Mutations in a minibinder against a Deinococcus HDIG-domain protein

The target is a putative nucleotidyltransferase with an HDIG domain, from Deinococcus.

Target sequence: MSMGEDDLAQAHLRFVERLAADQRTSELREAELRVLGLALEARDRETKGHTDRVAALATQMAQTMCWSPSQTRALRWGAYLHDIGKIAIPDAVLLKPGPLDADEWAVMRGHVEEGMKFASVLGFLPETALDVVRDHHERWNGQGYPAGKAGREISLAGRVFTLCDVYDALTSARPYKAAWSPEAALREIAAQAGKHFDPVLAGVLVELLHDGGGPAHWASLS

Starting minibinder sequence: SADTLTLEEIAALLRKNPSPIAQLFLRLVETAMANPPSRSERTVKRFQRIYRELKAIARRFFGQ

Co-folded model of the target and the binder:
């Protein structure tokens, strides 16, 4: 069936209108996800601003790696929600004022699986965001949890996010821990390349934060 | 501010909000209501600000 000029114009208008509606929906969802991330941060005694700083750093990493706007947004959404499963962790474990015993650690590690359940109920998260929730405690050397994934078994989004999360943890002051200098944090990340972190992505983060490198520079090296 | 809400008032308002995000936030607020260590002045102030942001979102996107 052929389309006339008016039919093509109307199809184009409907397409443009759908794009605008999708954009408003994405903006609403992002704003609400950020709100939830801030609420999780408030309960978990995280340093103020952790949610926004990690989301911003993850965005910078994705941009440096020349990810599309939609994939960058998905990573950022995953960053907002990575600890959503802590909703299910009792305060007696989450806020315990001392080291957790083995049983309490088993409960705490369960926040990843619980997080996947809560994230799935939302019903609108792209796979990249779910990958962050699923994989953010896996370690490149396979010594992480919940699945013990190693190397490239860990989603790319999970490998990127873990770097951002650990960098923020090292450089943030806590009631019982002084912040490391950015330089010291990057040295630790480099030292853990191939162990905790993907060695290629650790290099990308170090170059990004040490040299101020941009997407064009990094992309030409790949 | 003179417009600060108690956790109980925030919970009551959230129960009226059908958004899945608001309902998950409600669970965090209710946990703090039930557990004194989670009801620190700092946490309460942060939840108050977070609720105001959620309300601003509703105003921006739904004109309320």

All structures and outcomes here are computed rather than measured, with each predicted complex judged at its interface.

The first variant, L54V in helix 3 of the binder, ranks far worse than the starting design. Leucine rests against target V35, which the shorter valine only grazes. The hydrogen bond from binder N35 to target D91 and the salt bridge from binder E53 to target R34 also disappear, suggesting that leucine's reach helps seat the binder.

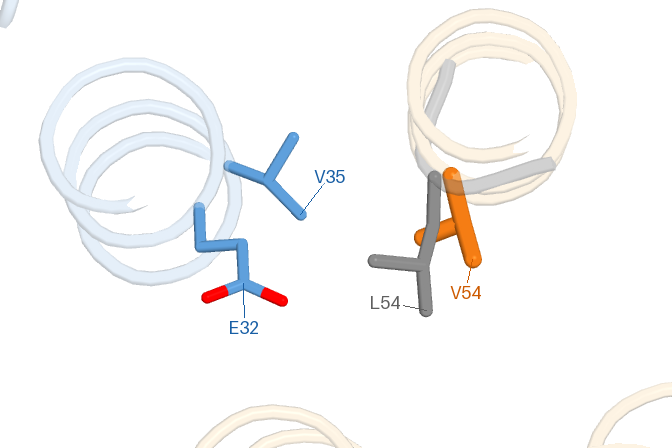
L54V is shown near target E32 and V35, with the old side chain gray, the new one orange and target residues blue. Dashes in these pictures mark polar contacts in a single prediction; the text counts only contacts that most of the models share.

I50W, also in helix 3, comes out far behind the starting design in the prediction. Tryptophan meets target L38 and A39 just as isoleucine does, but binder I21, L24 and R46 lose their packing against target L36, I87 and E41, respectively. The bulky ring may prop the surfaces apart.

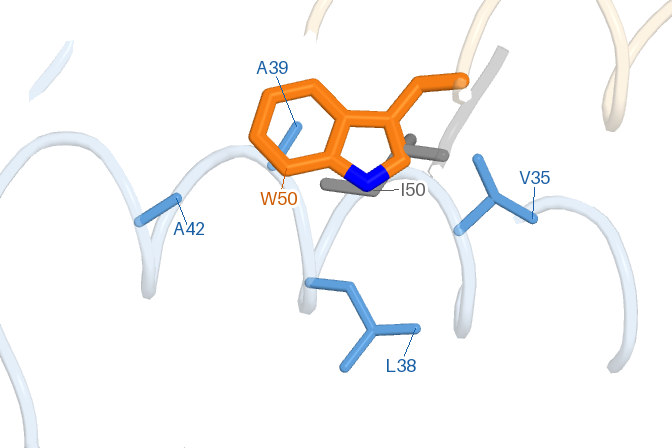
I50W is shown with target V35, L38, A39 and A42.

F47S, in the same helix, ranks far worse. Phenylalanine covers target A39 and A42, whereas the serine variant cannot be placed reliably on the target. A small polar side chain is probably a poor substitute for a ring lying over these alanines.

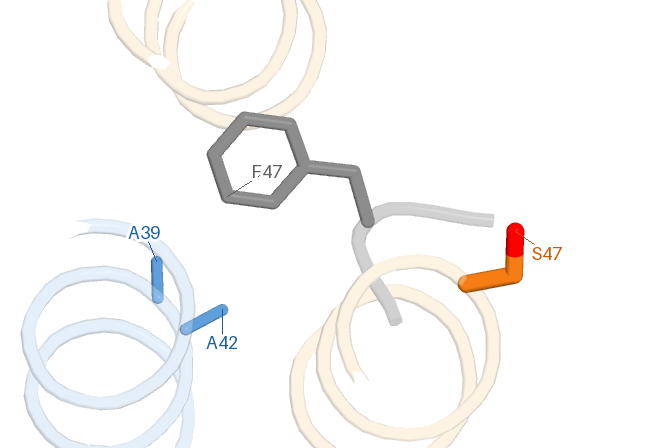
F47S is laid onto the earlier pose beside target A39 and A42.

In helix 2, I21M puts the design far behind. Methionine keeps isoleucine's contacts with target E32, L36 and L122 and adds L33. Elsewhere, binder T31 gains target R43, but binder F47 leaves target A39 and A42, and binder R46 loses its packing against target E41. These losses along helix 3 appear to outweigh the gains.

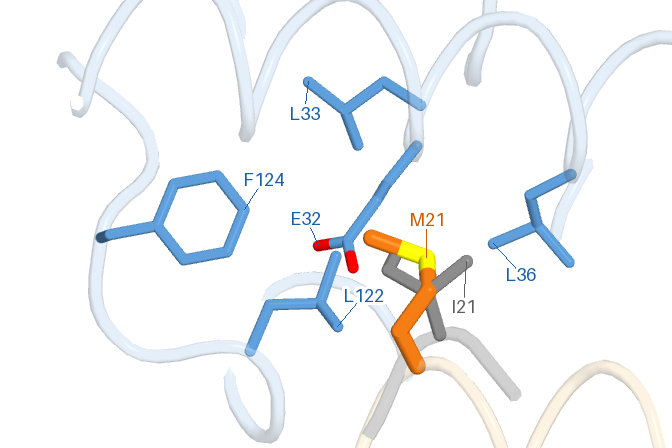
I21M appears among target E32, L33, L36, L122 and F124.

The loop mutation S19Y ranks far worse than the starting design. Serine and tyrosine both merely brush target E32, so the local contacts do not explain the result. The cost may be indirect, since binder F47 again loses target A39 and A42.

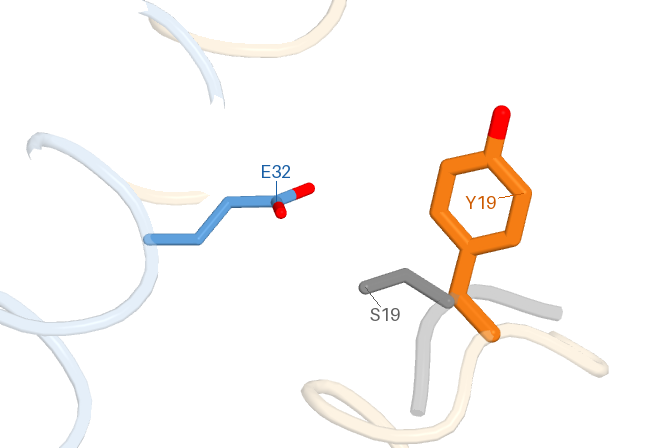
S19Y is shown next to target E32.

With L28R in helix 2, the binder falls far behind in the prediction. Leucine sits among target A39, L40, R43 and I87, and with arginine no dependable binding arrangement emerges. A positive charge is likely unwelcome in a mostly nonpolar patch that already borders an arginine.

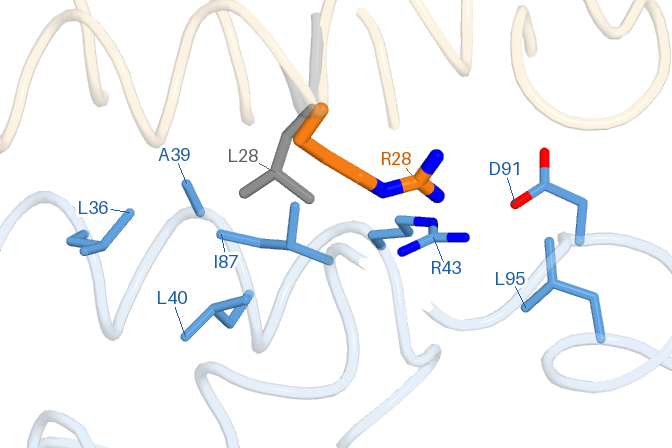
L28R is laid onto the earlier pose near target A39, L40, R43 and I87.

N35H, in a binder loop, ranks worse. Asparagine touches target D91 and forms a hydrogen bond with it, while histidine keeps the contact without the bond. The ring presumably cannot present a donor in the same geometry as the amide.

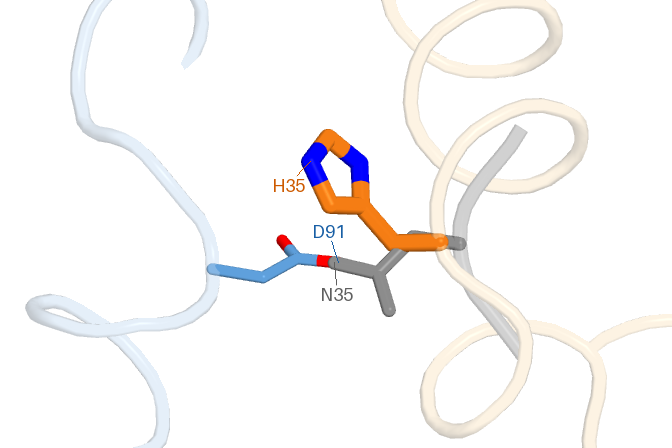
N35H is shown beside target D91.

F25W in helix 2 comes out far behind. Phenylalanine lies against target A39, but the placement of the tryptophan variant is uncertain. The larger ring may not fit, although there are no reliable new contacts to confirm this.

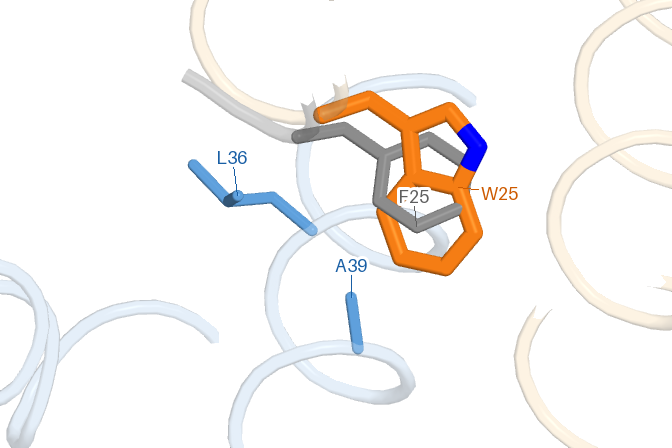
F25W is laid onto the earlier pose with target L36 and A39.

I21R, in the same helix, ranks far worse, leaving the starting design as the running best. Isoleucine's contacts with target E32, L36 and L122 give way to a complex that cannot be modelled with confidence. Although arginine could in principle pair with E32, this result and I21M together suggest that the site prefers a compact hydrophobic side chain to a long, flexible one.

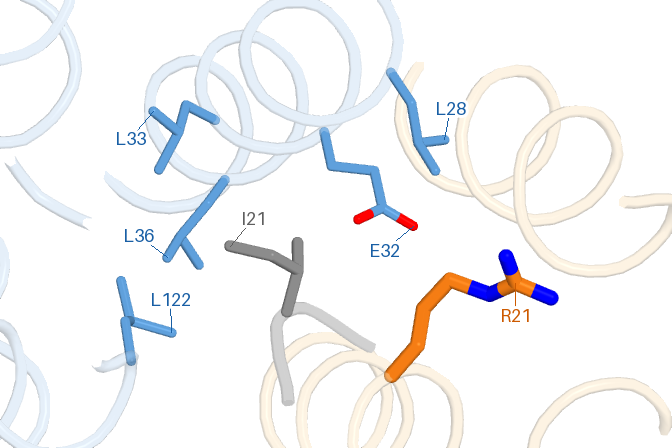
I21R is laid onto the earlier pose near target E32, L36 and L122.

R46Y in helix 3 ranks about level with the running best and is not kept. Arginine contacts target A42 and forms a salt bridge with E41, whereas tyrosine, in a shifted pose, meets target A39, L40, R43 and I87. Binder P20 gains target F124 and binder L28 gains target I84 and F118, while binder I21 and L24 lose target L36 and L24 also loses target I87. The exchanges seem to cancel.

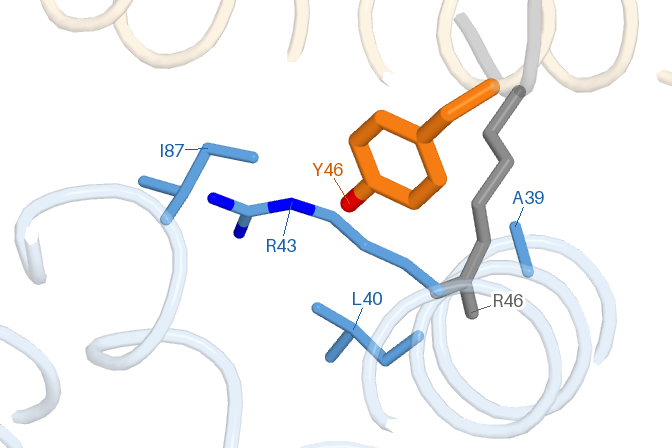
R46Y is shown with target A39, L40, R43 and I87, with the old binder laid onto the new pose.

The loop mutation S38L comes out ahead in the prediction and becomes the running best. Serine's hydrogen bond to target D91 is replaced by leucine's contacts with target A88, I89 and P90, a nonpolar stretch that plausibly suits it. The binder also shifts, bringing its P20 onto target F124 and its L24 and L28 onto target I84. In return, binder L24 and R27 leave target I87, and binder F25 leaves target A39. The gain may reflect this new seating as well as the leucine itself.

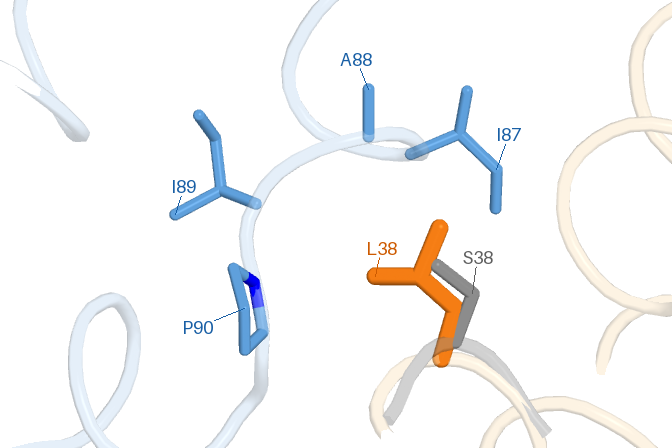
S38L is shown with target I87, A88, I89 and P90, with the old binder laid onto the new pose.

Added to S38L, F47V in helix 3 ranks far worse. Phenylalanine now leans on target I87, whereas valine finds no lasting partner. Binder I21 picks up target F124 and binder L28 picks up target I87, but binder I50 loses target L36. Taken with F47S, this suggests that the position needs size, and that hydrophobicity alone is insufficient.

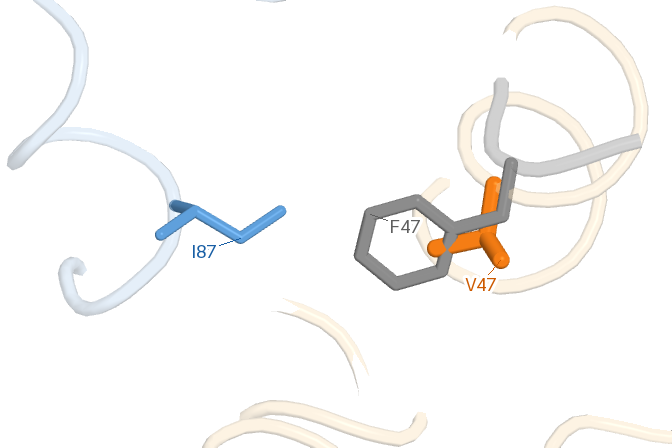
F47V is shown next to target I87.

L38A, at the newly changed loop position, comes out far behind the running best. Alanine holds none of leucine's contacts with target A88, I89 and P90, and binder I50 loses target L36. New contacts elsewhere, including binder T31 with target A88, do not compensate. A methyl group is probably too short to anchor the loop.

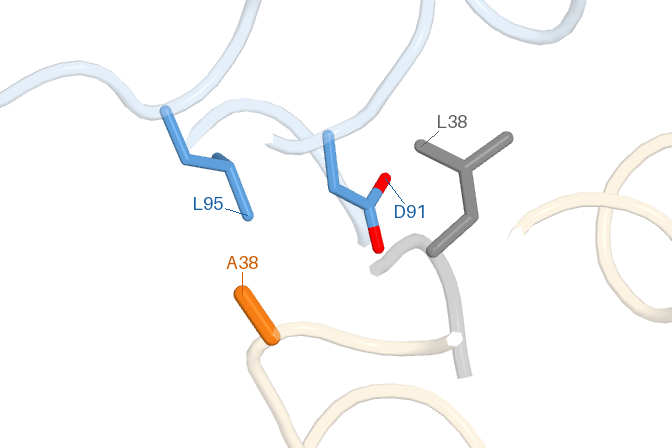
L38A is shown with target D91 and L95, with the old binder laid onto the new pose.

T31A in helix 2 ranks far worse. Threonine sits against target F118, while alanine only skims target R43 and D91, and binder L38 loses target I89. The branched threonine may both cover the aromatic ring and help position the following loop.

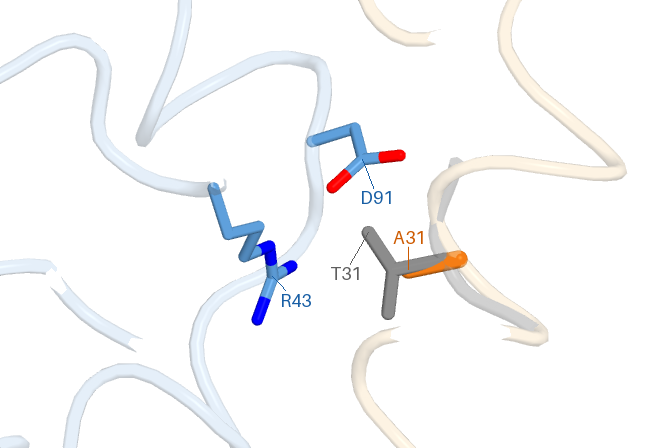
T31A appears near target R43 and D91, with the old binder laid onto the new pose.

In helix 3, I57F leaves the design far behind in the prediction. Isoleucine fits against target A31, E32 and V35, but phenylalanine makes no consistent contact. The pose changes, separating binder E53 from target V35 and binder F62 from target L28. The ring is probably too large for this close approach between helices.

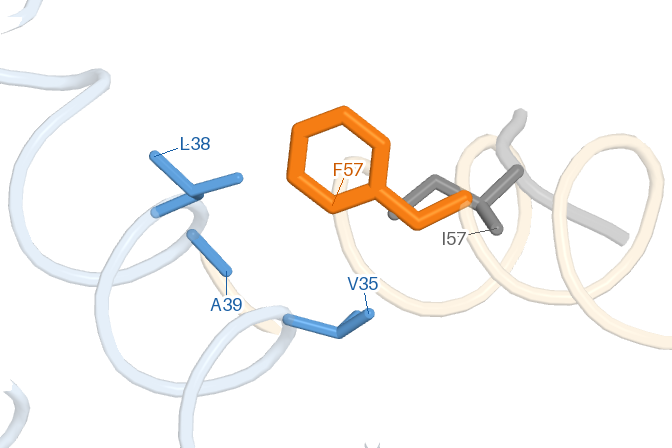
I57F is shown with target V35, L38 and A39, with the old binder laid onto the new pose.

I57V, at the same position, ranks better, making S38L/I57V the running best. Of isoleucine's partners, valine retains only target A31, but binder F61 now reaches that alanine too. A smaller side chain may let the end of helix 3 settle closer, which also fits the result for phenylalanine.

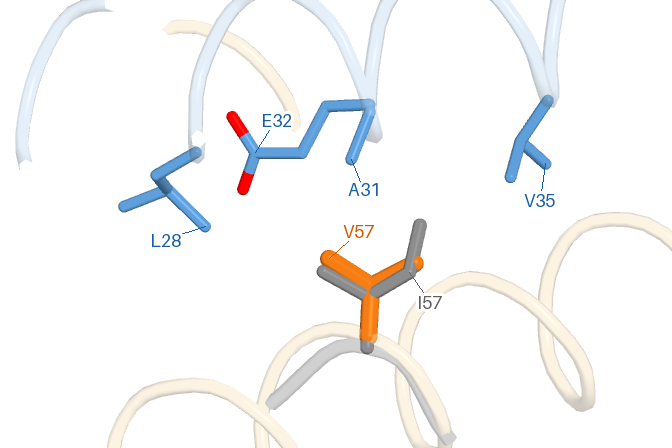
I57V appears among target L28, A31, E32 and V35.

T31W in helix 2 comes out far behind S38L/I57V. Tryptophan trades threonine's contact with target F118 for contacts with target R43 and D91, including a hydrogen bond to the latter. As the binder moves, its P20 switches from target F124 to L122, its F25 and R27 regain target A39 and I87, and its L24 and L28 lose target I84. Both replacements of T31 give up target F118, suggesting that an intermediate size suits this contact.

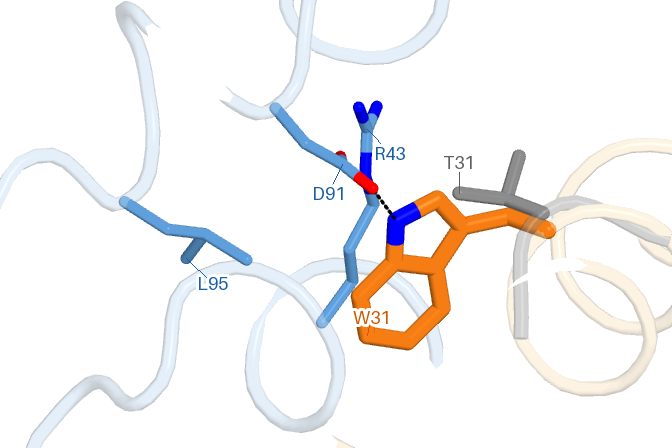
T31W is shown with target R43, D91 and L95, with the old binder laid onto the new pose.

R46V in helix 3 ranks better and is kept. In the running best, arginine contacts target A39 and L40 and donates a hydrogen bond to the A39 backbone, with no salt bridge to target E41. Valine instead lies against target A39 and R43. Binder R42 gains target R43, binder R49 gains target A39, and binder I21 exchanges target L122 for L36. The compact side chain may let its neighbors approach the target. Bulky tyrosine brings no such benefit in rank, although it is tested on a different background.

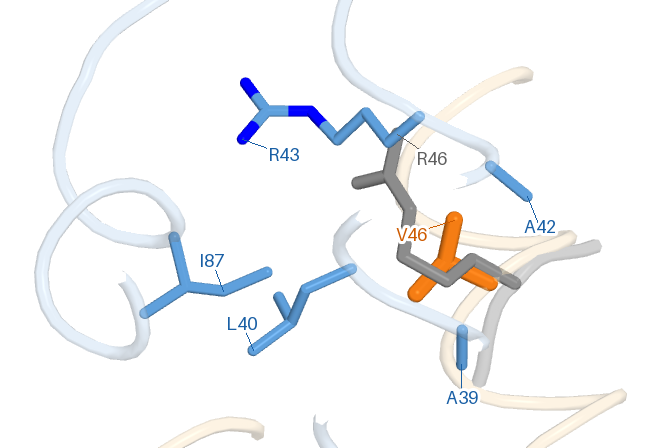
R46V is shown with target A39, L40, A42, R43 and I87.

The best design overall is S38L/R46V/I57V, which ranks far better than the start and has a confidently predicted interface.

Final sequence: SADTLTLEEIAALLRKNPSPIAQLFLRLVETAMANPPLRSERTVKVFQRIYRELKAVARRFFGQ

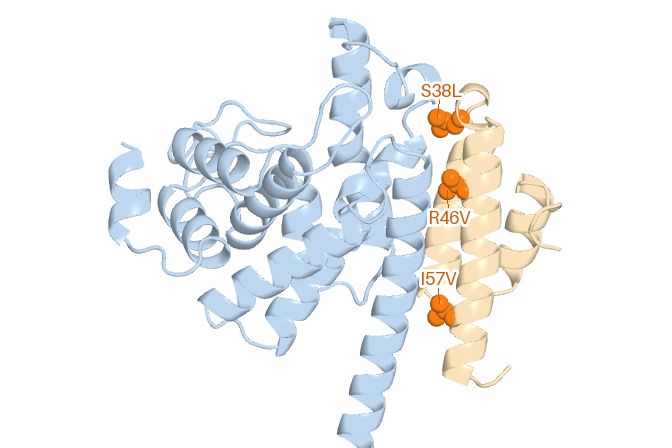
The whole final complex is shown with the target pale blue, the binder pale orange and the side chains of S38L/R46V/I57V as orange spheres.

The predictions favor a largely hydrophobic binder face built from helices 2 and 3 and the loop between them. On helix 2, they favor compact I21 against target E32 and L36, nonpolar L24 and L28 over target I84 and F118, and a threonine-sized residue at 31 beside target F118. In the loop, position 38 does best with a hydrophobic side chain long enough to reach target A88, I89 and P90. On helix 3, the preferred pattern is valine at 46 and 57, facing target A39 and A31, with a large ring at 47 against target I87 and medium aliphatic residues at 50 and 54 along target V35, L36 and A39.

The predictions disfavor arginine at binder positions 21 and 28, added aromatic bulk at 19, 25, 31, 50 and 57, and side chains smaller than the final ones at 31, 38, 47 and 54. Several of these preferences are tested only in the starting pose. Across the series, an added contact or hydrogen bond at the mutated residue appears to matter less than how the whole binder sits on the target.